Lecture notes on a computed minibinder for a Peptidase M15A C-terminal domain-containing protein

Let's begin with the surface to be covered. The target is a Peptidase M15A C-terminal domain-containing protein from Pseudomonadota, and the sequence shown may be one domain of it. The patch in question is built from helices and loops. Part of it is greasy, with an exposed tryptophan; part is polar, with both acids and lysines within reach. The binder is a minibinder of 64 residues, and most of its contacts come from its second helix.

Every structure and every binding outcome here is a computed prediction; nothing was measured.

The target's sequence is: MIDPQITPNFHLKEWKTHDGTGVPWDLIENVTKCAHNLQVLRNEIGKPITIISGFRNLTYNTKIGSKPTSQHVKGTAADIKVRGMSPKDVANAIEDLINDGKMDQGGVGVYSSFTHYDCRGKKARWRG

The starting binder's sequence is: QEEEVKKKIKAMIKKLEKAIKRYIRSIKKGKSNRVRRKLFFKVLTYTYMLRLLLAEYMAIKASQ

On the target, the greasy part centres on Trp25 and Ile28, with Pro4 and Ile6 nearby. The polar part includes Glu29, Thr32, His36 and the stretch from Gly101 to Asp104. In the starting binder, Leu52, Leu53 and Met49 meet the greasy part. Tyr48 reaches the target's Pro4 loop, Thr45 and Tyr46 sit by Glu29, and Arg37 meets the Gly101 to Asp104 stretch. Each trial changes the running best, which at first is this starting design.

Trial 1. Does Arg37→Ala + Leu52→Lys make this binder stickier to the target?

Result: No, it is predicted to be far less sticky, and the running best stays. Both residues are in helix 2. Arg37 had hydrogen-bonded to the backbone of the target's Gly101 and Lys102 and paired its charge with Asp104; Leu52 had lain against Trp25 and Ile28. The model finds no reliable placement for the variant, so there are no new contacts to compare. One inference is that a charged lysine suits that greasy spot poorly, but the two changes are not separated.

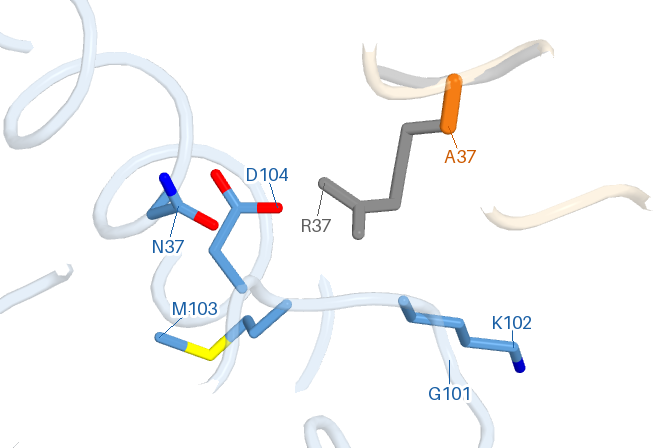
Binder change Arg37→Ala laid onto the earlier design's pose, with the old side chain gray, the new one orange and target residues blue, including Gly101, Lys102 and Asp104. Here and below, any dashes link polar atoms that lie close in one sampled model; the text goes by what most predictions agree on, which may be fewer bonds.

Trial 2. Rate Tyr48→Leu + Leu52→Gln: helps, hurts, or neutral?

Result: Hurts, by prediction, and the running best is kept. Tyr48 had bonded to the backbone of the target's Pro4 and touched Gln5, Ile6, Ile28 and Thr32 as well. Leu48 keeps only Pro4 and Ile28. Gln52 still meets Trp25 and Ile28, while binder Arg37 loses its contacts with Gly101 and Lys102. Perhaps leucine, smaller than tyrosine and not aromatic, covers this patch less fully, though the pair was tested together.

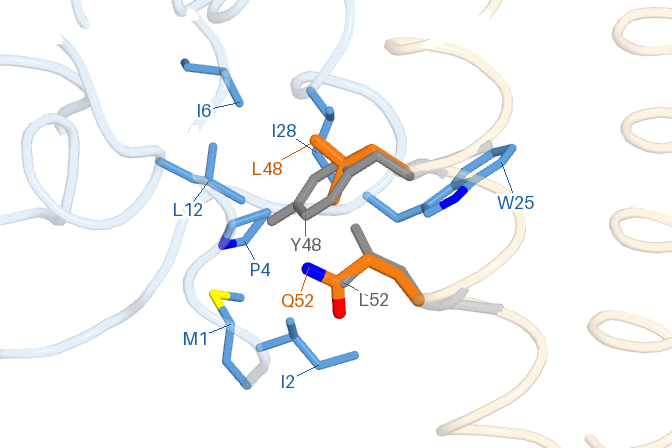
Binder changes Tyr48→Leu and Leu52→Gln, with the old binder laid onto the new pose, near the target's Pro4, Ile6, Trp25 and Ile28.

Trial 3. Would swapping the running best for the Glu56→Ser variant improve our hit against the target?

Result: No, it's a lateral change in the predictions, and the running best stays. Residue 56 is near the end of helix 2, and neither the glutamate nor the serine makes a lasting contact with the target. With no contact to lose, a small effect is unsurprising.

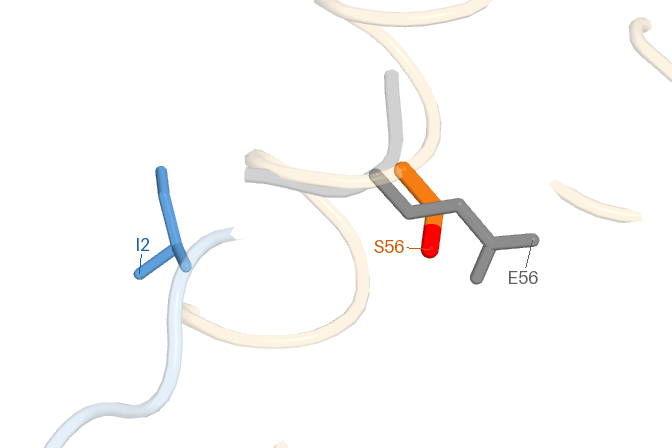
Binder change Glu56→Ser, with the target's Ile2 drawn.

Trial 4. Is the Lys8→Val + Lys38→Glu variant predicted to bind the target more strongly?

Result: No, it appears to bind far more weakly, and the running best is unchanged. Lys8, in helix 1, had only brushed the target's Trp25; Lys38, in helix 2, had rested against Asp104. The variant has no dependable modelled pose, so its contacts can't be read. A plausible inference is that glutamate at 38 would set a negative charge near the negative Asp104, but valine at 8 came along too.

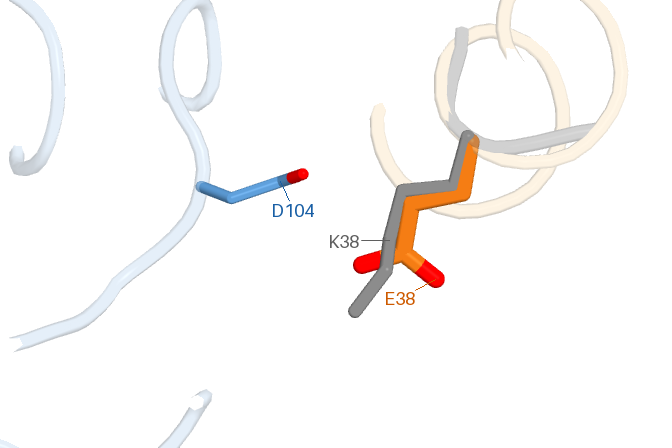
Binder change Lys38→Glu laid onto the earlier design's pose, near the target's Asp104.

Trial 5. I was wondering whether you might tell me if the Phe40→Lys + Phe41→Arg change makes this binder a weaker binder of the target.

Result: Not weaker; stronger, in fact, according to the prediction, and this variant becomes the new running best. Both positions are in helix 2. Residue 40 makes no steady target contact before or after. Phe41 had rested against the target's His36; Arg41 keeps that and adds a salt bridge with Asp104. That pairing of opposite charges may account for the gain, though lysine 40 can't be ruled out. Arg37 meanwhile gives up its contacts with Lys102 and Met103.

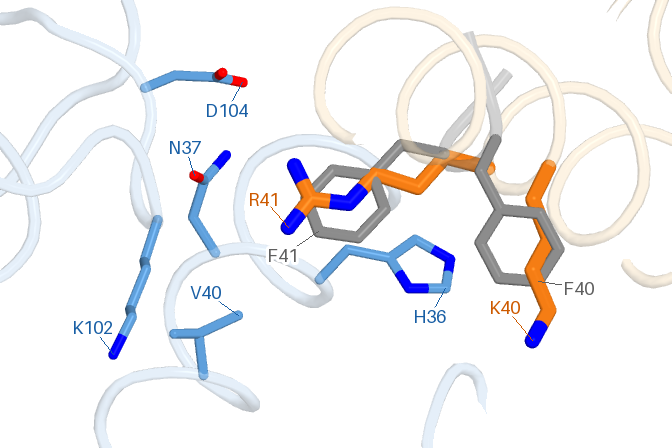
Binder changes Phe40→Lys and Phe41→Arg, near the target's His36, Asn37, Lys102 and Asp104.

Trial 6. Does Lys8→Leu + Arg37→Tyr make this binder stickier to the target?

Result: No, about equally sticky by prediction, and the running best holds. Leu8 loses the contact Lys8 now had with the target's Trp25. Tyr37 gives up Arg37's hydrogen bond to the Gly101 backbone and lies against Val40 and Lys102 instead. Nearby, binder Asn33 gains a bond to the backbone of Asp100, while Lys42 loses its salt bridge with Glu29. It may be that these gains and losses roughly cancel.

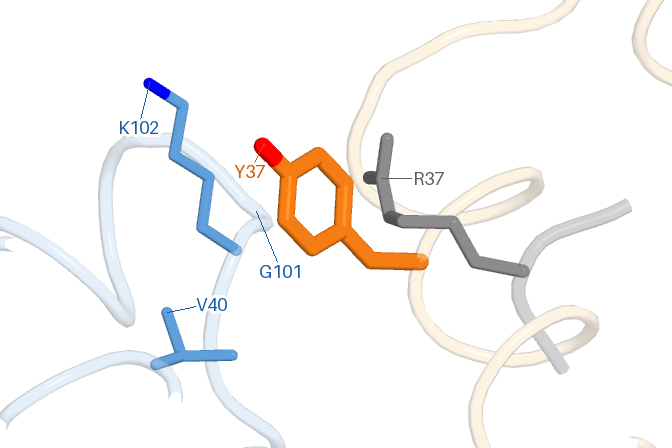
Binder change Arg37→Tyr, near the target's Val40, Gly101 and Lys102.

Trial 7. Rate Lys8→Gly + Tyr48→Phe: helps, hurts, or neutral?

Result: Hurts, the model predicts, so the running best is retained. Phe48 drops the hydrogen bond to the Pro4 backbone but still covers Pro4, Gln5, Ile6 and Thr32, and it adds Leu12 and Ile28 of the target. Gly8 has no side chain with which to reach Trp25, and binder Met12 leaves Trp25 as well. Glycine also tends to loosen a helix, which may matter here, but the pair doesn't show which change does the harm.

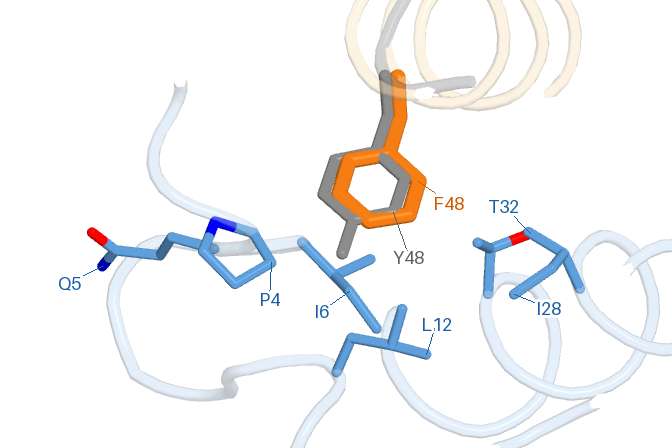
Binder change Tyr48→Phe, near the target's Pro4, Gln5, Ile6, Leu12, Ile28 and Thr32.

Trial 8. Would swapping the running best for the Lys42→Arg + Leu53→Asp variant improve our hit against the target?

Result: No, a severe setback in the predictions, and the running best stays. Lys42 had formed a salt bridge with the target's Glu29, and Leu53 had covered Trp25; both are in helix 2. The model gives no trustworthy pose for the variant. Arginine keeps lysine's positive charge, whereas aspartate puts a negative charge where a greasy side chain had met an aromatic one. That is a likely reason, not an isolated one.

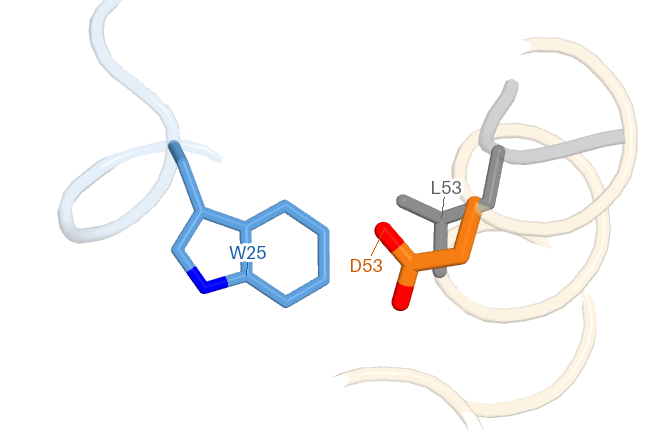
Binder change Leu53→Asp, near the target's Trp25.

Trial 9. Is the Arg41→Asn + Leu53→Glu variant predicted to bind the target more strongly?

Result: No, it appears to bind far more weakly, and the running best is not replaced. Asn41 still touches the target's His36 but loses the salt bridge with Asp104. Glu53 stays in contact with Trp25, so contact alone does not secure a good prediction. Losing the charge pair at 41 may contribute, as may placing an acid at 53; the trial cannot divide the blame.

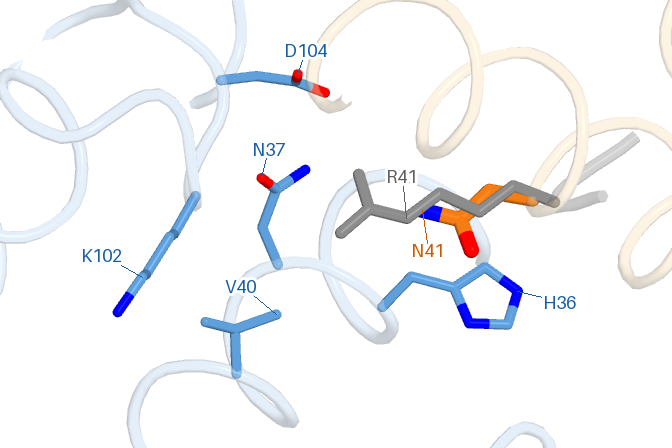
Binder change Arg41→Asn, near the target's His36, Asn37, Lys102 and Asp104.

Trial 10. I was wondering whether you might tell me if the Thr45→Val + Tyr48→Phe change makes this binder a weaker binder of the target.

Result: Not weaker; stronger, in fact, as predicted, and this is the new running best. Both side chains lose a hydroxyl, and with it a hydrogen bond: Thr45's to the target's Thr32, Tyr48's to the Pro4 backbone. Val45 still meets Glu29 and Thr32 and adds Lys33; Phe48 keeps its patch and adds Ile28. Arg41 also gains a bond to the Lys102 backbone. Greasy contact may repay the lost bonds, but the pair shares any credit.

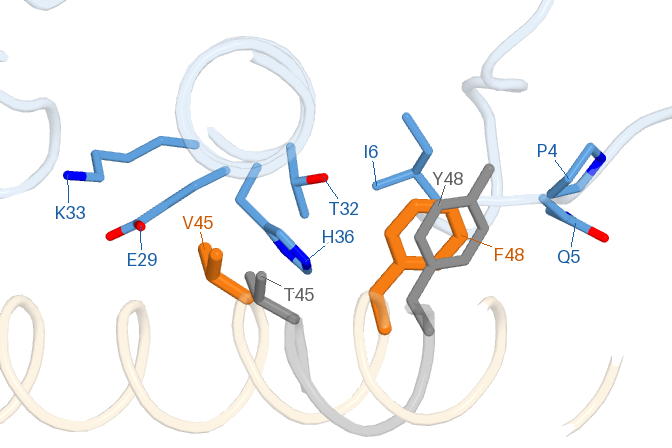
Binder changes Thr45→Val and Tyr48→Phe, near the target's Pro4, Gln5, Ile6, Glu29, Thr32 and Lys33.

Trial 11. Does Lys38→Leu + Leu53→Met make this binder stickier to the target?

Result: No, far less sticky by prediction, and the running best remains. Leu38 touches the target's Asp104 as lightly as Lys38 did, and Met53 still lies against Trp25. The losses are elsewhere: Lys8 leaves Trp25, and Arg41 drops Asn37 and the Lys102 backbone. Methionine is greasy but differently shaped from leucine, which might disturb the fit at 53. The contacts don't fully explain so large a drop.

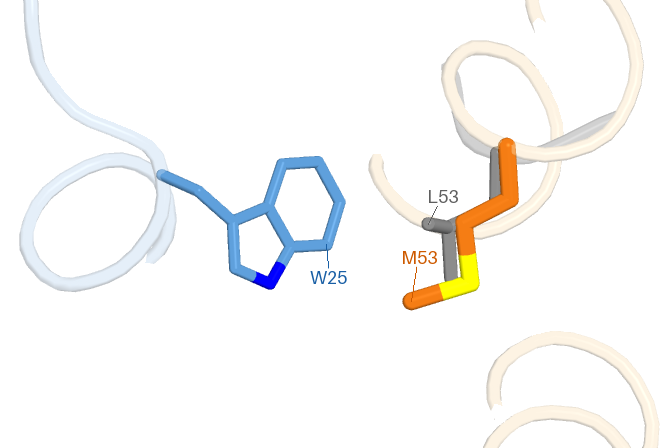
Binder change Leu53→Met, near the target's Trp25.

Trial 12. Rate Leu53→Phe: helps, hurts, or neutral?

Result: Hurts, and badly, by prediction; the running best stands. This change is alone, so the effect belongs to it. Phe53 still rests against the target's Trp25, and Glu56 now joins it there. But Lys8 and Met49 both leave Trp25, and Met49 leaves Ile28 too. The likely reason is size: the bulkier ring seems to upset its neighbours.

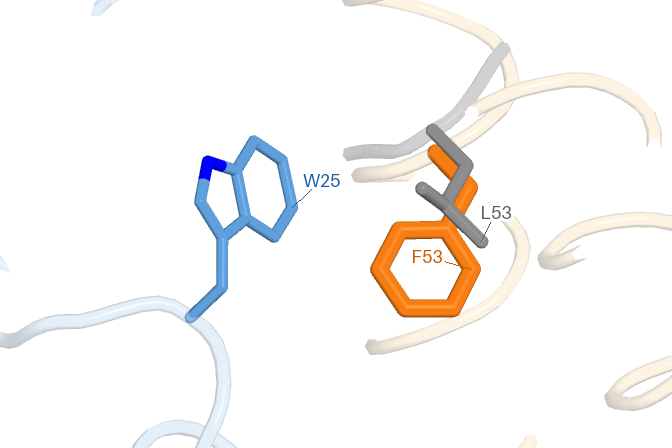
Binder change Leu53→Phe, near the target's Trp25.

Trial 13. Would swapping the running best for the Tyr46→Glu + Arg51→Phe variant improve our hit against the target?

Result: No, a large setback in the predictions, and the running best is kept. Both residues are in helix 2. Tyr46 had rested against the target's Glu29; Glu46 puts a second negative charge beside it, which probably repels. Arg51 had hydrogen-bonded to the Gln5 backbone, and Phe51 makes no steady contact. Either change could be costly, and they were not tried apart.

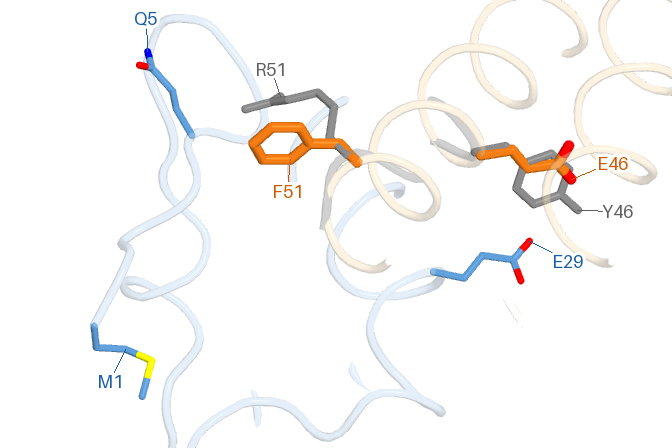
Binder changes Tyr46→Glu and Arg51→Phe, near the target's Met1, Gln5 and Glu29.

Trial 14. Is the Arg37→Asn variant predicted to bind the target more strongly?

Result: Yes, it appears to bind more strongly, and it becomes the new running best. As a single change, it earns the credit itself. Arg37 had lain against the target's Lys102; Asn37 hydrogen-bonds to the Gly101 backbone instead, and binder Arg34 gains a bond to the Ile98 backbone. One inference is that asparagine removes a positive charge from beside a lysine while remaining able to hydrogen-bond.

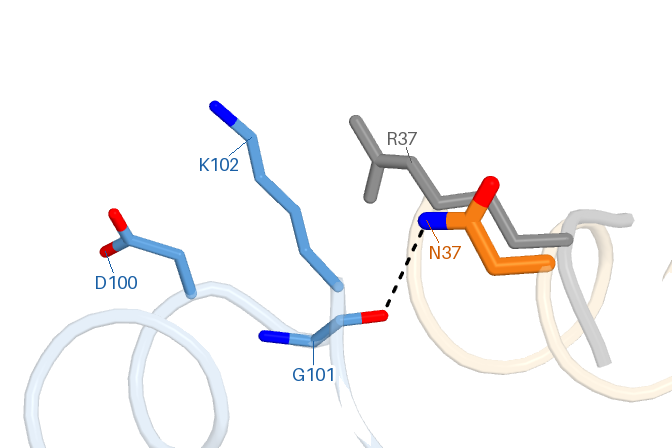
Binder change Arg37→Asn, near the target's Asp100, Gly101 and Lys102.

Trial 15. I was wondering whether you might tell me if the Lys8→Arg + Glu56→Ala change makes this binder a weaker binder of the target.

Result: Not weaker, just equivalent by prediction, so the running best stays. Arg8 grazes the target's Trp25 just as Lys8 did, with the same positive charge. Position 56 has no lasting contact with either residue. Little changes at the interface, which fits the result.

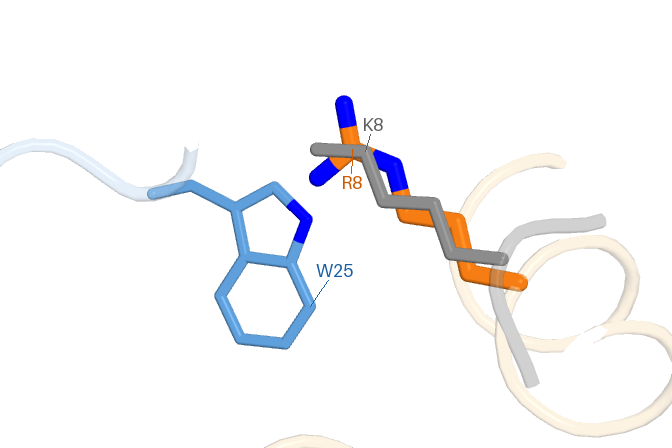
Binder change Lys8→Arg, near the target's Trp25.

Trial 16. Does Met12→Phe + Met49→Trp make this binder stickier to the target?

Result: No, far less sticky in the predictions, and the running best is unchanged. Met12, in helix 1, had touched the target's Trp25 lightly; Phe12 makes no steady contact. In helix 2, Trp49 keeps all of Met49's partners: Trp25, Ile28 and Glu29. Phe48 loses Gln5. Tryptophan is much larger than methionine and may crowd the site, but the contacts do not settle it, nor is either change isolated.

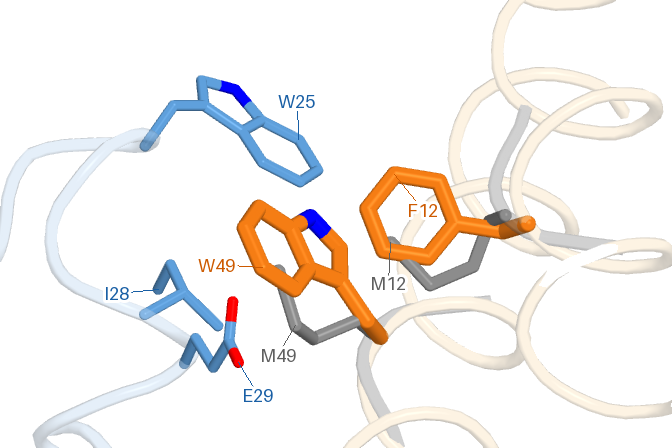
Binder changes Met12→Phe and Met49→Trp, near the target's Trp25, Ile28 and Glu29.

Trial 17. Rate Asn33→Arg: helps, hurts, or neutral?

Result: Neutral, by prediction, and the running best holds. Asn33, in helix 2, had barely met the target's Asp100 and Gly101. Arg33 hydrogen-bonds to the Asp100 backbone and lies against Gly101 and Lys102. Yet its positive charge is now close to that of Lys102, and this repulsion may offset the new contacts.

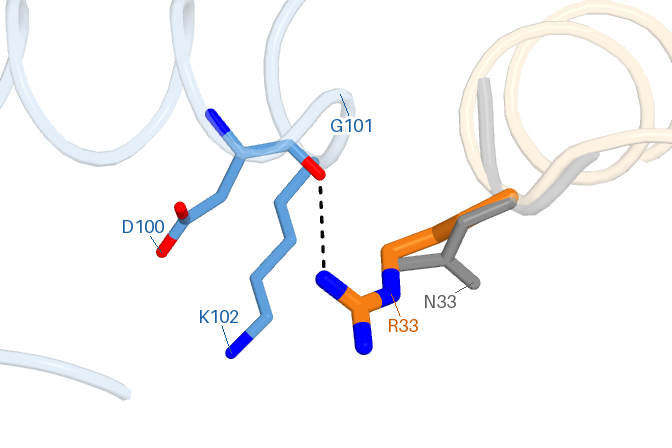
Binder change Asn33→Arg, near the target's Asp100, Gly101 and Lys102.

Trial 18. Would swapping the running best for the Lys8→Arg variant improve our hit against the target?

Result: No, it's a lateral change in the predictions, and the running best stays. Here the change from Trial 15 stands alone. Arg8 now rests more firmly against the target's Trp25 than Lys8 did, without a predicted gain. Since the charge is the same, the swap is a mild one.

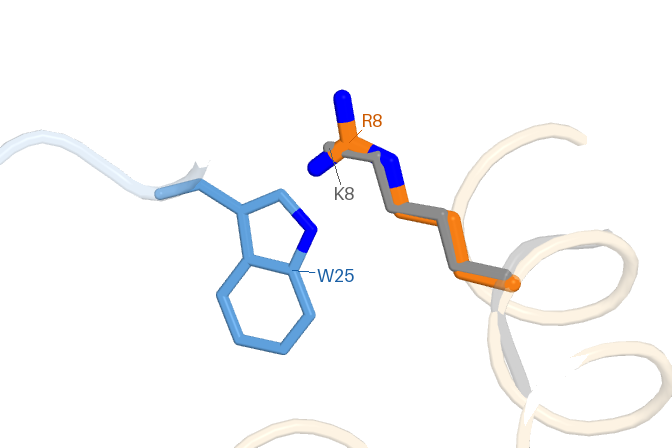
Binder change Lys8→Arg on its own, near the target's Trp25.

Trial 19. Is the Lys7→Arg + Arg34→Ala variant predicted to bind the target more strongly?

Result: No, it appears comparable, and the running best is retained. Residue 7, in helix 1, has no steady target contact either way. Arg34, in helix 2, had hydrogen-bonded to the backbone of Ile98 and Asn99 and rested against Gly101; Ala34 only grazes Gly101. The contacts alone would suggest a loss, so they do not explain this level outcome.

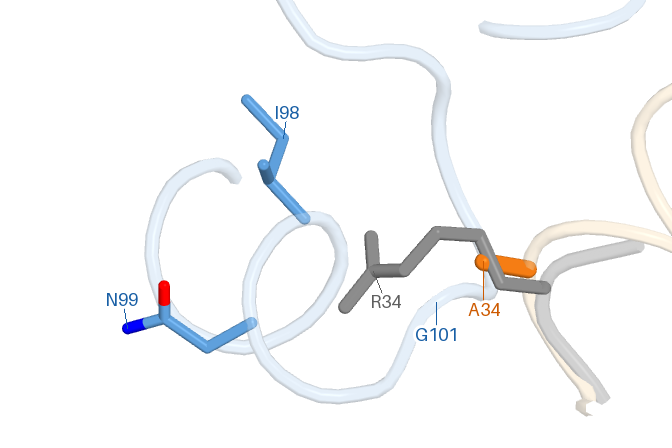
Binder change Arg34→Ala, near the target's Ile98, Asn99 and Gly101.

The overall best is therefore the variant from Trial 14. It carries Arg37→Asn, Phe40→Lys, Phe41→Arg, Thr45→Val and Tyr48→Phe, and it is predicted to bind far better than the starting design.

The final binder's sequence is: QEEEVKKKIKAMIKKLEKAIKRYIRSIKKGKSNRVRNKLKRKVLVYTFMLRLLLAEYMAIKASQ

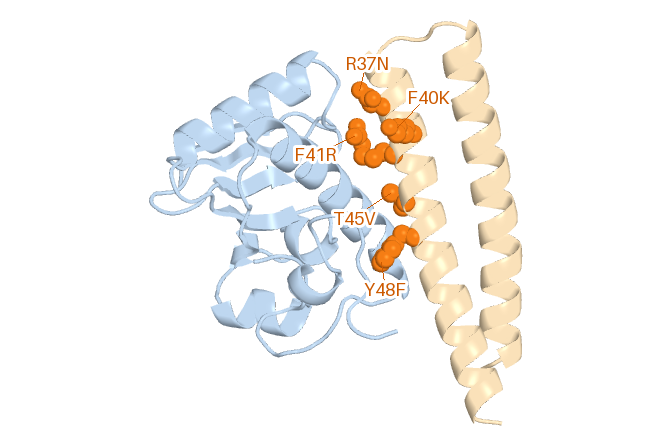
The whole final complex, with the target pale blue, the binder pale orange and the side chains that differ from the start shown as orange spheres.

So what does this target want from a binder? The predictions favor a greasy core on helix 2 facing Trp25 and Ile28. Leucine at 53 is the firmest lesson: phenylalanine alone is far worse, and aspartate, glutamate and methionine all appear in far worse pairs. Keeping leucine at 52 and methionine at 49 is also favored, though their replacements were tested only in pairs. Valine at 45 and phenylalanine at 48 do well together beside Glu29, Thr32 and the Pro4 loop.

Around the polar edge, the predictions favor arginine at 41, where it can pair with Asp104, and asparagine at 37, where it can bond to the Gly101 backbone. The second rests on a single change, the first on pairs. Tyrosine at 46 and arginine at 51 are best left alone until tested separately.

What should be avoided? Acids near Glu29 or Asp104, and charge or extra bulk against Trp25, are the main suspects. Positions 8, 33 and 56 tolerate some single changes, so they offer room but no predicted gain so far. And a kept contact is no guarantee: several far worse variants still touch Trp25.